Interviewer: The target is an archaeal IrrE N-terminal-like domain-containing protein: MVETKFDKSYVKNCIEEVVPLVEEESKLKCNLKNFGVILLSKSRLEEYTKIEDSFGGYVTGTNLFLLFNEPIGNEEATKLVLGHEVTHHAQDNSFPNFYDGVSVLEKQRKIKHDRLSPLMKLIEGDATFIERKLKEKYFKHAMMSIGESPMAPYEFFQDLDYLSWANILEKKFNGNRRDINELYTAPIEELVKIFRE

The starting antibody Fv is: VH: QVQLQQSGPELVRPGVSVKISCKGSGYTFTDDNMHWVKQSHAESLEWIGVIDPETGETNYNQKFKDKATMTVDISSSTAYLELARLTSEDSAIYYCARISKTPRPREYWGQGTLVTVSS VL: DIVMTQTPKFLLVSAGDKVTITCKASQSVLIDLTWYQQKPGQSPKLLIYYVMARYAGVPDRFTGSGYGTDFTFTISTVQAEDLAVYFCQQTHKDPRTFGGGTKVEIK

Modelled complex:
Amino acid sequence: MVETKFDKSYVKNCIEEVVPLVEEESKLKCNLKNFGVILLSKSRLEEYTKIEDSFGGYVTGTNLFLLFNEPIGNEEATKLVLGHEVTHHAQDNSFPNFYDGVSVLEKQRKIKHDRLSPLMKLIEGDATFIERKLKEKYFKHAMMSIGESPMAPYEFFQDLDYLSWANILEKKFNGNRRDINELYTAPIEELVKIFRE
Amino acid sequence: QVQLQQSGPELVRPGVSVKISCKGSGYTFTDDNMHWVKQSHAESLEWIGVIDPETGETNYNQKFKDKATMTVDISSSTAYLELARLTSEDSAIYYCARISKTPRPREYWGQGTLVTVSS
Amino acid sequence: DIVMTQTPKFLLVSAGDKVTITCKASQSVLIDLTWYQQKPGQSPKLLIYYVMARYAGVPDRFTGSGYGTDFTFTISTVQAEDLAVYFCQQTHKDPRTFGGGTKVEIK
Repeated sequence: MVETKFDKSYVKNCIEEVVPLVEEESKLKCNLKNFGVILLSKSRLEEYTKIEDSFGGYVTGTNLFLLFNEPIGNEEATKLVLGHEVTHHAQDNSFPNFYDGVSVLEKQRKIKHDRLSPLMKLIEGDATFIERKLKEKYFKHAMMSIGESPMAPYEFFQDLDYLSWANILEKKFNGNRRDINELYTAPIEELVKIFRE
Repeated sequence: QVQLQQSGPELVRPGVSVKISCKGSGYTFTDDNMHWVKQSHAESLEWIGVIDPETGETNYNQKFKDKATMTVDISSSTAYLELARLTSEDSAIYYCARISKTPRPREYWGQGTLVTVSS
Repeated sequence: DIVMTQTPKFLLVSAGDKVTITCKASQSVLIDLTWYQQKPGQSPKLLIYYVMARYAGVPDRFTGSGYGTDFTFTISTVQAEDLAVYFCQQTHKDPRTFGGGTKVEIK
């Protein structure tokens, strides 16, 4: 048996496997018939995402995914990182007005380096929640090789804030996808209340 | 169907001003920004600037700051480019382009307006 | 201003040939790079945005790649209707700036 090289083709195959799983767990639809992958060094990925230790990204309004150009762990770990980014695509595809609103509002406030905006809490919290579901159901053996902890990617790649927002969604809605998905069309005041802890 | 209809060709003398119109239809005029682009010849495109029709806010290429004035009339869904004190160097095709305010790409170009400055 | 240097200036090719156009930015534009096609007598048309994403209705023979300062646009199997001038444009910083264009002619 020949070990598969970590390249664009390998990553595309991982995305294709993850798409139906994200659709099942989120109850959101993807539209990825034509999609692209850009493999980047760590420094280029951090430059683009503005996030230290970023290993993946989704380009809003497109079918493009960014990924670190080396293995981050085993194949299941790669699929979890991609699951997070595919969830962002599913959110964007399902609620384009929400994602357009995020971009406009953040530009108007320009410099809310405060990633605590309720809109960002929803999209990152829900993506982290879905990533956790993917680990629990499909990728139980995901193992990171970057860093010194055998943690799942959603525990490793983000600060504690993302996980706390995912926990809030789980506690308040008991994982009910209809209730969570309705948040993407809710008034911003409702999101503020939800993430107020 | 989205359309951007620009005003017709202008043949003008040096020193005169000209005002080009760009009427948008088939979309909500204030949803997207309006850009203006100069094409001096087949291989020379220059960005003049952008105006947000909702707020009237503009951002000009510094090269065109003293040459061009962009305005909008929301009630007629029309953007305008005024070019001041024309010289032969201003002879070009001028395009309006509707371009999305958001990362989601929505882009349409007008047909262009030929401005000829004859001595 | 970010200078976009586009090469080559001119290509004469046969139908079925592969066309490759490069665009180099004077400083990093990340992935904020767009490719336009302008057919004779027409306004520019968006082909590719964010380096490699095809705009609606654009055939898959048109592809793009790159990051930062170095970008490539490819027509895998050029067709007669691809006769045009092709432009890159950076949208990273205002003023947005275009490359000098590449005229593609089909013999």

Designer: All structures and binding outcomes here are computer predictions, not measurements.

Interviewer: Numbering the heavy (HC) and light (LC) chains sequentially, the first mutant combines HC R104N and LC Y49W. Arg104, in CDR-H3, forms salt bridges with target Asp92 and Asp100 and packs against Gly61 and Pro96. Framework Tyr49 touches target Thr62. How does recognition change?

Designer: Predicted recognition suffers badly, and no reliable pose emerges. Asparagine lacks arginine's charge and reach, but the bulky tryptophan could also be responsible.

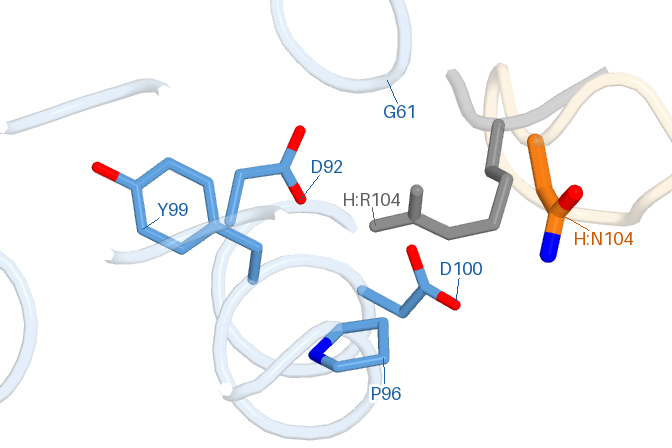
HC R104N laid onto the earlier pose near target Asp92 and Asp100, with the old side chain gray, the new orange and target residues blue. In every panel, a dashed line is a polar contact in that particular model; a bond that most other predictions lack is treated as absent in the text.

Interviewer: The working design is still the start. LC Tyr50, in CDR-L2, rests on target Val59 and Thr62. Does Y50F undermine that?

Designer: No, it keeps pace in the prediction. Phenylalanine makes the same contacts, so the hydroxyl seems dispensable. Without a gain, tyrosine stays.

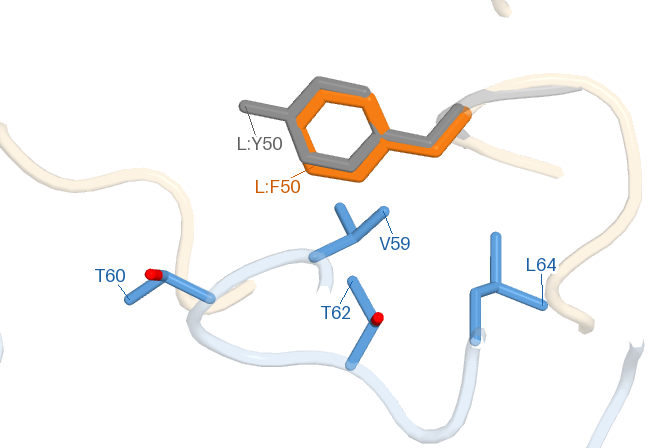
LC Y50F beside target Val59 and Thr62.

Interviewer: With LC Y49E alone, replacing the ring against target Thr62, would the binder hold more firmly?

Designer: No, far less firmly, the model suggests, and it finds no dependable pose. A negative charge may be hard to accommodate where an aromatic ring sat.

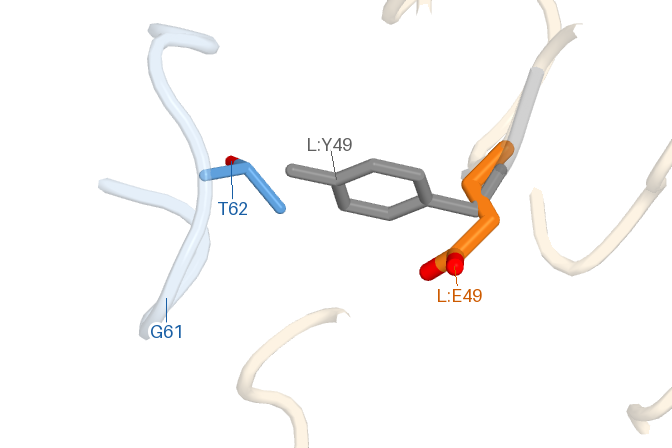
LC Y49E near target Gly61 and Thr62.

Interviewer: HC Thr102, in CDR-H3, packs against target Asp100. Is the T102V mutant a stronger binder?

Designer: Yes, it is predicted to be stronger and becomes the working design. Valine keeps the contact and the branched shape, swapping a hydroxyl for a methyl. Nonpolar packing may suit this spot on the target's helix.

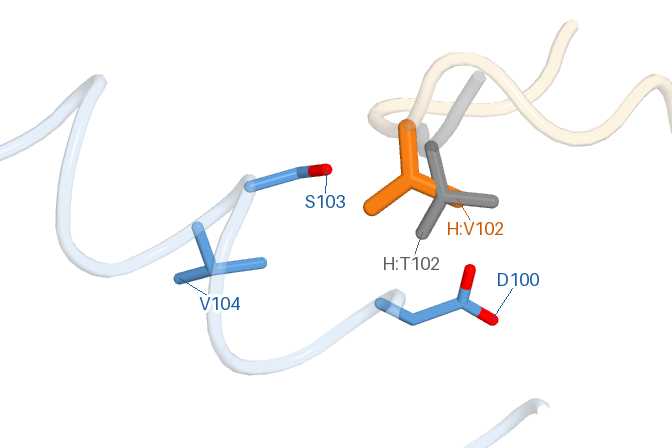
HC T102V beside target Asp100, Ser103 and Val104.

Interviewer: LC Arg54, in CDR-L2, only grazes target Asn34. What does R54H do to recognition?

Designer: Computed recognition looks essentially the same. Histidine makes no lasting contact, suggesting that arginine's touch adds little. The edit is not kept.

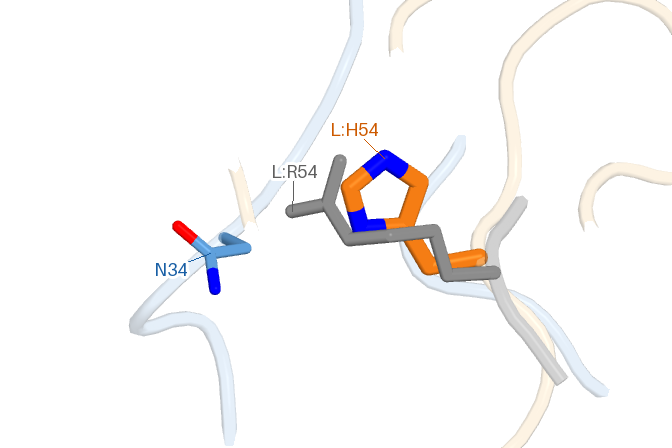
LC R54H near target Asn34.

Interviewer: HC Pro105, in CDR-H3, just brushes target Gly61. Does P105S undermine the working design?

Designer: Yes, predicted binding weakens. Serine makes no stable contact, and LC Tyr49 leaves target Thr62, while HC Pro103 gains target Thr60. A small polar residue may support the loop less well.

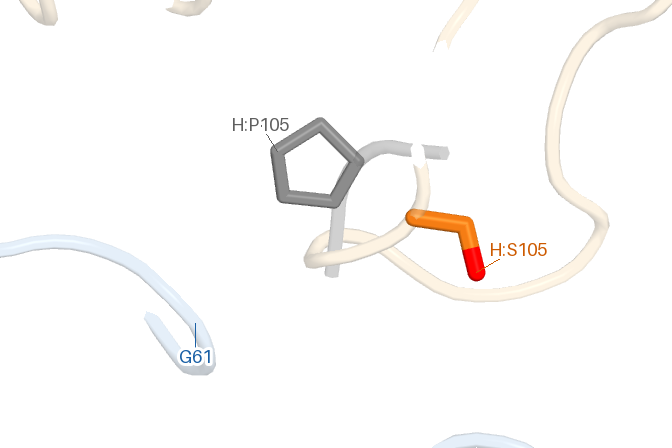
HC P105S near target Gly61.

Interviewer: Suppose that same proline changes through HC P105I, together with HC M34I, at a CDR-H1 position with no steady contact. Is the hold firmer?

Designer: Yes, the modelled hold is firmer, and both edits join the working design. Neither isoleucine steadily touches the target, and LC Tyr49 and Met52 lose target Thr62 and Gly36, respectively, so contacts don't explain the gain. Internal packing might improve, but neither edit can be credited alone.

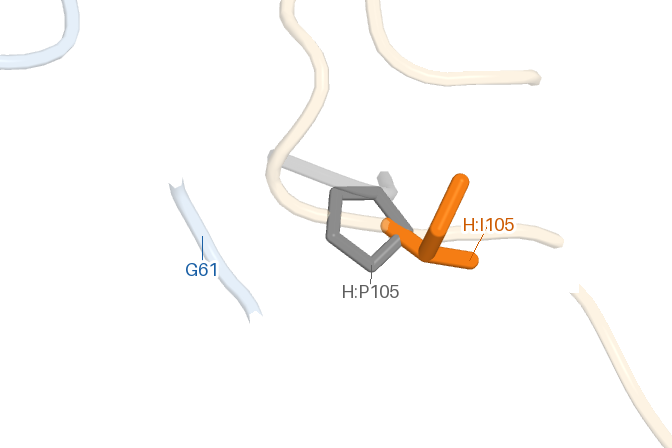
HC P105I near target Gly61.

Interviewer: HC Pro103 lies against target Thr60 and Ser103. HC Arg104 has its salt bridges and now a hydrogen bond to the target's Pro96 backbone. Does P103H with R104S bind more strongly?

Designer: No, it is predicted to be much weaker, with no trustworthy pose. Serine cannot form those salt bridges, and histidine may reshape the loop. Their effects can't be separated.

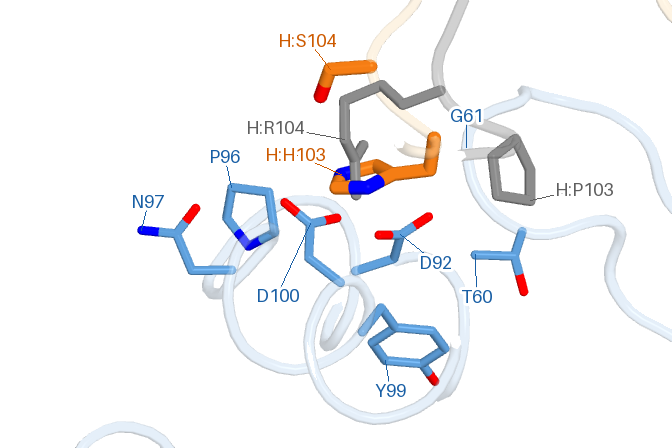
HC P103H and R104S near target Thr60, Asp92, Pro96 and Asp100.

Interviewer: LC Leu30, in CDR-L1, packs against target Glu47 and Tyr48, and LC Tyr50 against Val59 and Thr62. How do L30I and Y50R together affect recognition?

Designer: It suffers in the model. Both new residues keep those partners, and LC Tyr49 regains target Thr62, so the contacts offer no clear cause. Arginine's charge may suit this uncharged patch poorly, or isoleucine's branching may fit less well.

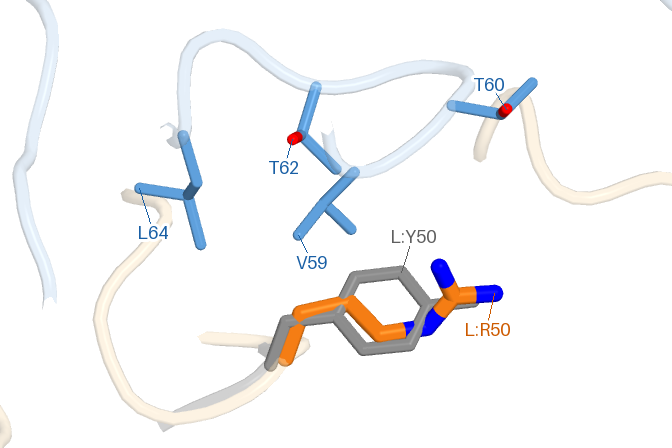
LC Y50R beside target Val59 and Thr62.

Interviewer: Does LC Y50L alone undermine the packing on target Val59 and Thr62?

Designer: Yes, and expected binding falls. Leucine only skims those residues and target Leu64, while HC Arg104 loses target Gly61. Since phenylalanine was tolerated, a broad, flat ring probably matters more than hydrophobicity alone.

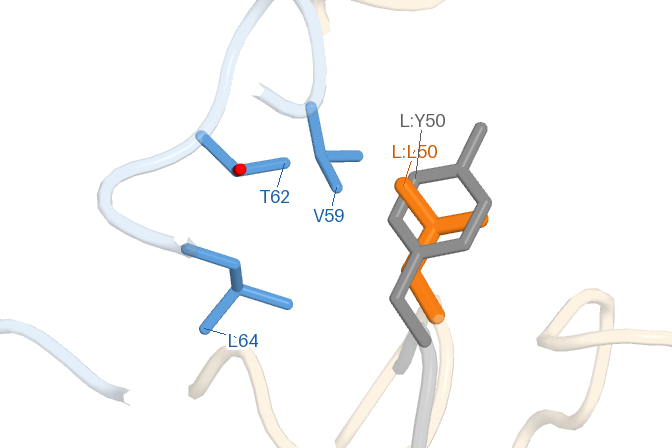
LC Y50L near target Val59, Thr62 and Leu64.

Interviewer: With HC R104F, putting a ring in place of the arginine that meets target Asp92, Asp100, Gly61 and Pro96, would the grip tighten?

Designer: No, the predicted grip is far looser, with no convincing pose. This edit isolates the position, and it suggests that bulk cannot replace arginine's charge and hydrogen bonding.

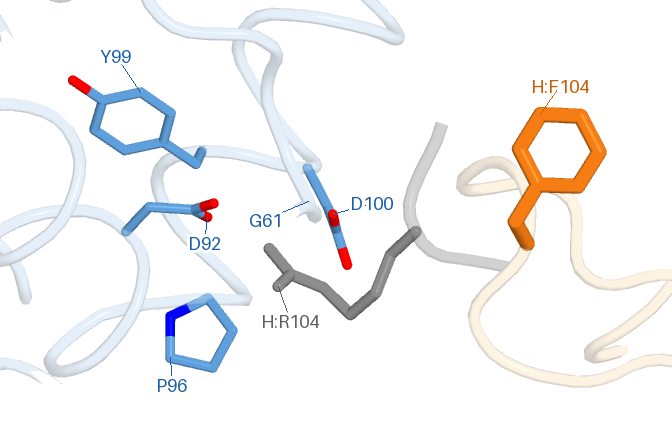
HC R104F laid onto the earlier pose near target Asp92, Pro96 and Asp100.

Interviewer: And HC R104F combined with LC Y50T, which replaces the ring on target Val59 and Thr62? Is that stronger than the working design?

Designer: No, it is computed to be far weaker, again without a reliable pose. R104F does that by itself, so we learn little about threonine.

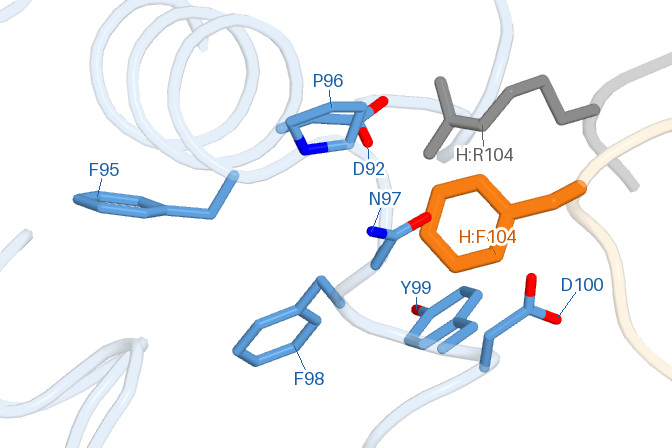
HC R104F near target Asp92, Pro96 and Asp100.

Interviewer: LC Ser28, in CDR-L1, makes only glancing contact with target Glu47. What does S28A mean for recognition?

Designer: Predicted recognition drops sharply. Alanine still brushes Glu47, but LC framework Tyr67 loses its hydrogen bond to that glutamate. The serine hydroxyl may help hold Glu47 in place, so even a light contact can matter.

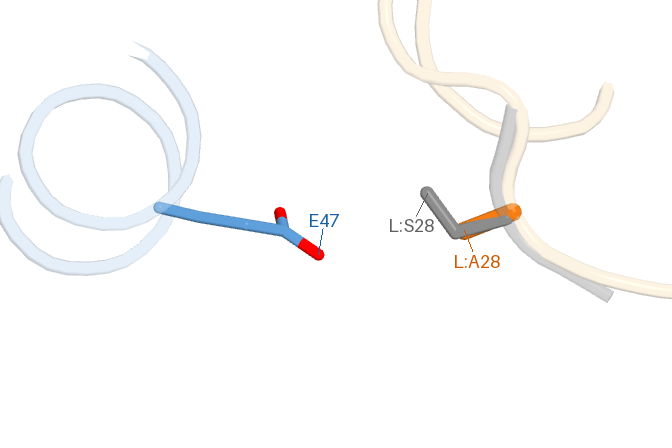
LC S28A beside target Glu47.

Interviewer: LC Ala53, in CDR-L2, has no steady contact in the working design. Does A53M undermine anything?

Designer: No, the prediction improves, and this becomes the working design. Methionine reaches target Asn63 and Leu64, while LC Val51 gains target Ile38 and LC Met52 regains target Gly36. The long, flexible side chain probably fills a gap and seats the loop against the target's strands.

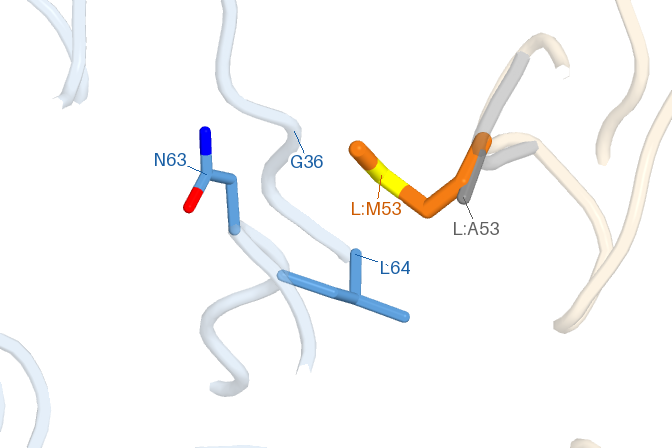
LC A53M near target Gly36, Asn63 and Leu64.

Interviewer: Would HC R104T give a firmer hold than the arginine bridging target Asp92 and Asp100?

Designer: No, a far weaker one in the model. Threonine makes no sustained contact. It is polar, but presumably too short, and it has no charge to offer the aspartates.

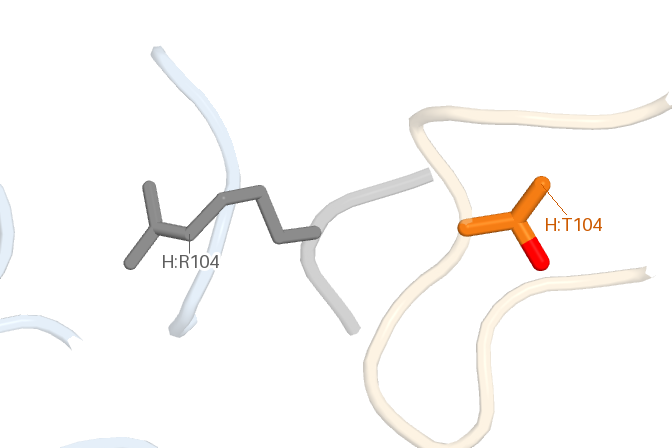
HC R104T, with the earlier binder laid onto the new pose.

Interviewer: LC Met53 now packs against target Asn63 and Leu64. Is M53Y stronger?

Designer: No, it is expected to be much weaker. Tyrosine meets target Thr62 and Asn63 but misses Leu64. LC Val51 and Met52 lose target Ile38 and Gly36, though HC Pro103 gains target Thr60. The rigid ring apparently cannot settle where methionine does.

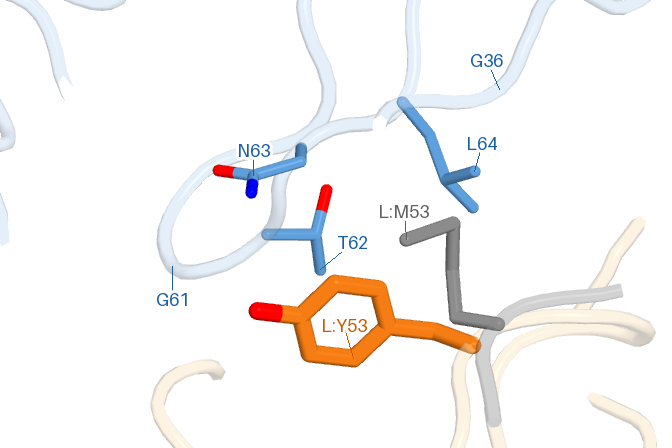
LC M53Y near target Thr62, Asn63 and Leu64.

Interviewer: LC Met52 covers target Gly36, Ile38 and Leu64, and HC Arg104 pairs with the two aspartates. How does recognition respond to LC M52V with HC R104I?

Designer: It falls steeply in the prediction. Valine retains only Ile38, and isoleucine merely grazes target Gly61. HC Val102 loses target Asp100, HC Pro103 trades target Ser103 for Gly61, and LC Val51 loses Ile38. The missing salt bridges could account for the decline, so valine's share is uncertain.

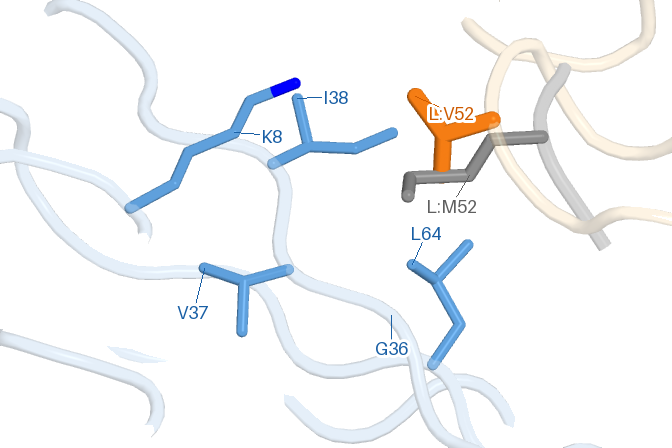
LC M52V near target Gly36, Ile38 and Leu64.

Interviewer: Which design comes out best overall?

Designer: The one carrying HC M34I, T102V and P105I with LC A53M. It has a confidently modelled interface and is predicted to bind far better than the start: VH: QVQLQQSGPELVRPGVSVKISCKGSGYTFTDDNIHWVKQSHAESLEWIGVIDPETGETNYNQKFKDKATMTVDISSSTAYLELARLTSEDSAIYYCARISKVPRIREYWGQGTLVTVSS VL: DIVMTQTPKFLLVSAGDKVTITCKASQSVLIDLTWYQQKPGQSPKLLIYYVMMRYAGVPDRFTGSGYGTDFTFTISTVQAEDLAVYFCQQTHKDPRTFGGGTKVEIK

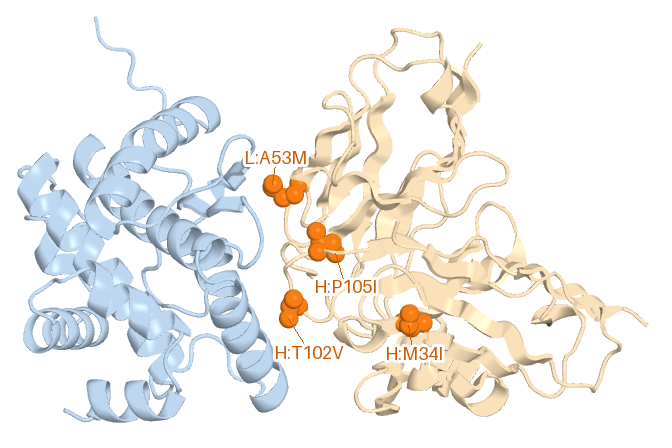
The final complex, with the target pale blue, the binder pale orange and side chains that differ from the start as orange spheres.

Interviewer: What does this target want from a binder?

Designer: The predictions favor a long, positive side chain at HC position 104, where arginine bridges target Asp92 and Asp100. Beside it, they prefer valine to threonine at HC 102. The HC isoleucines at 34 and 105 are supported only as a pair.

On the LC, they favor an aromatic ring at 50 against target Val59 and Thr62, and flexible methionine at 53 against Asn63 and Leu64, with Val51 and Met52 packing on target Ile38. LC Ser28 and Tyr67 hydrogen-bond to target Glu47, while LC Leu30 and Ile31 provide nonpolar contact with target Tyr48.

They argue against neutral replacements for HC Arg104 and against serine at HC 105. On the LC, they disfavor removing the hydroxyl at 28, or placing glutamate at 49, leucine at 50 or tyrosine at 53.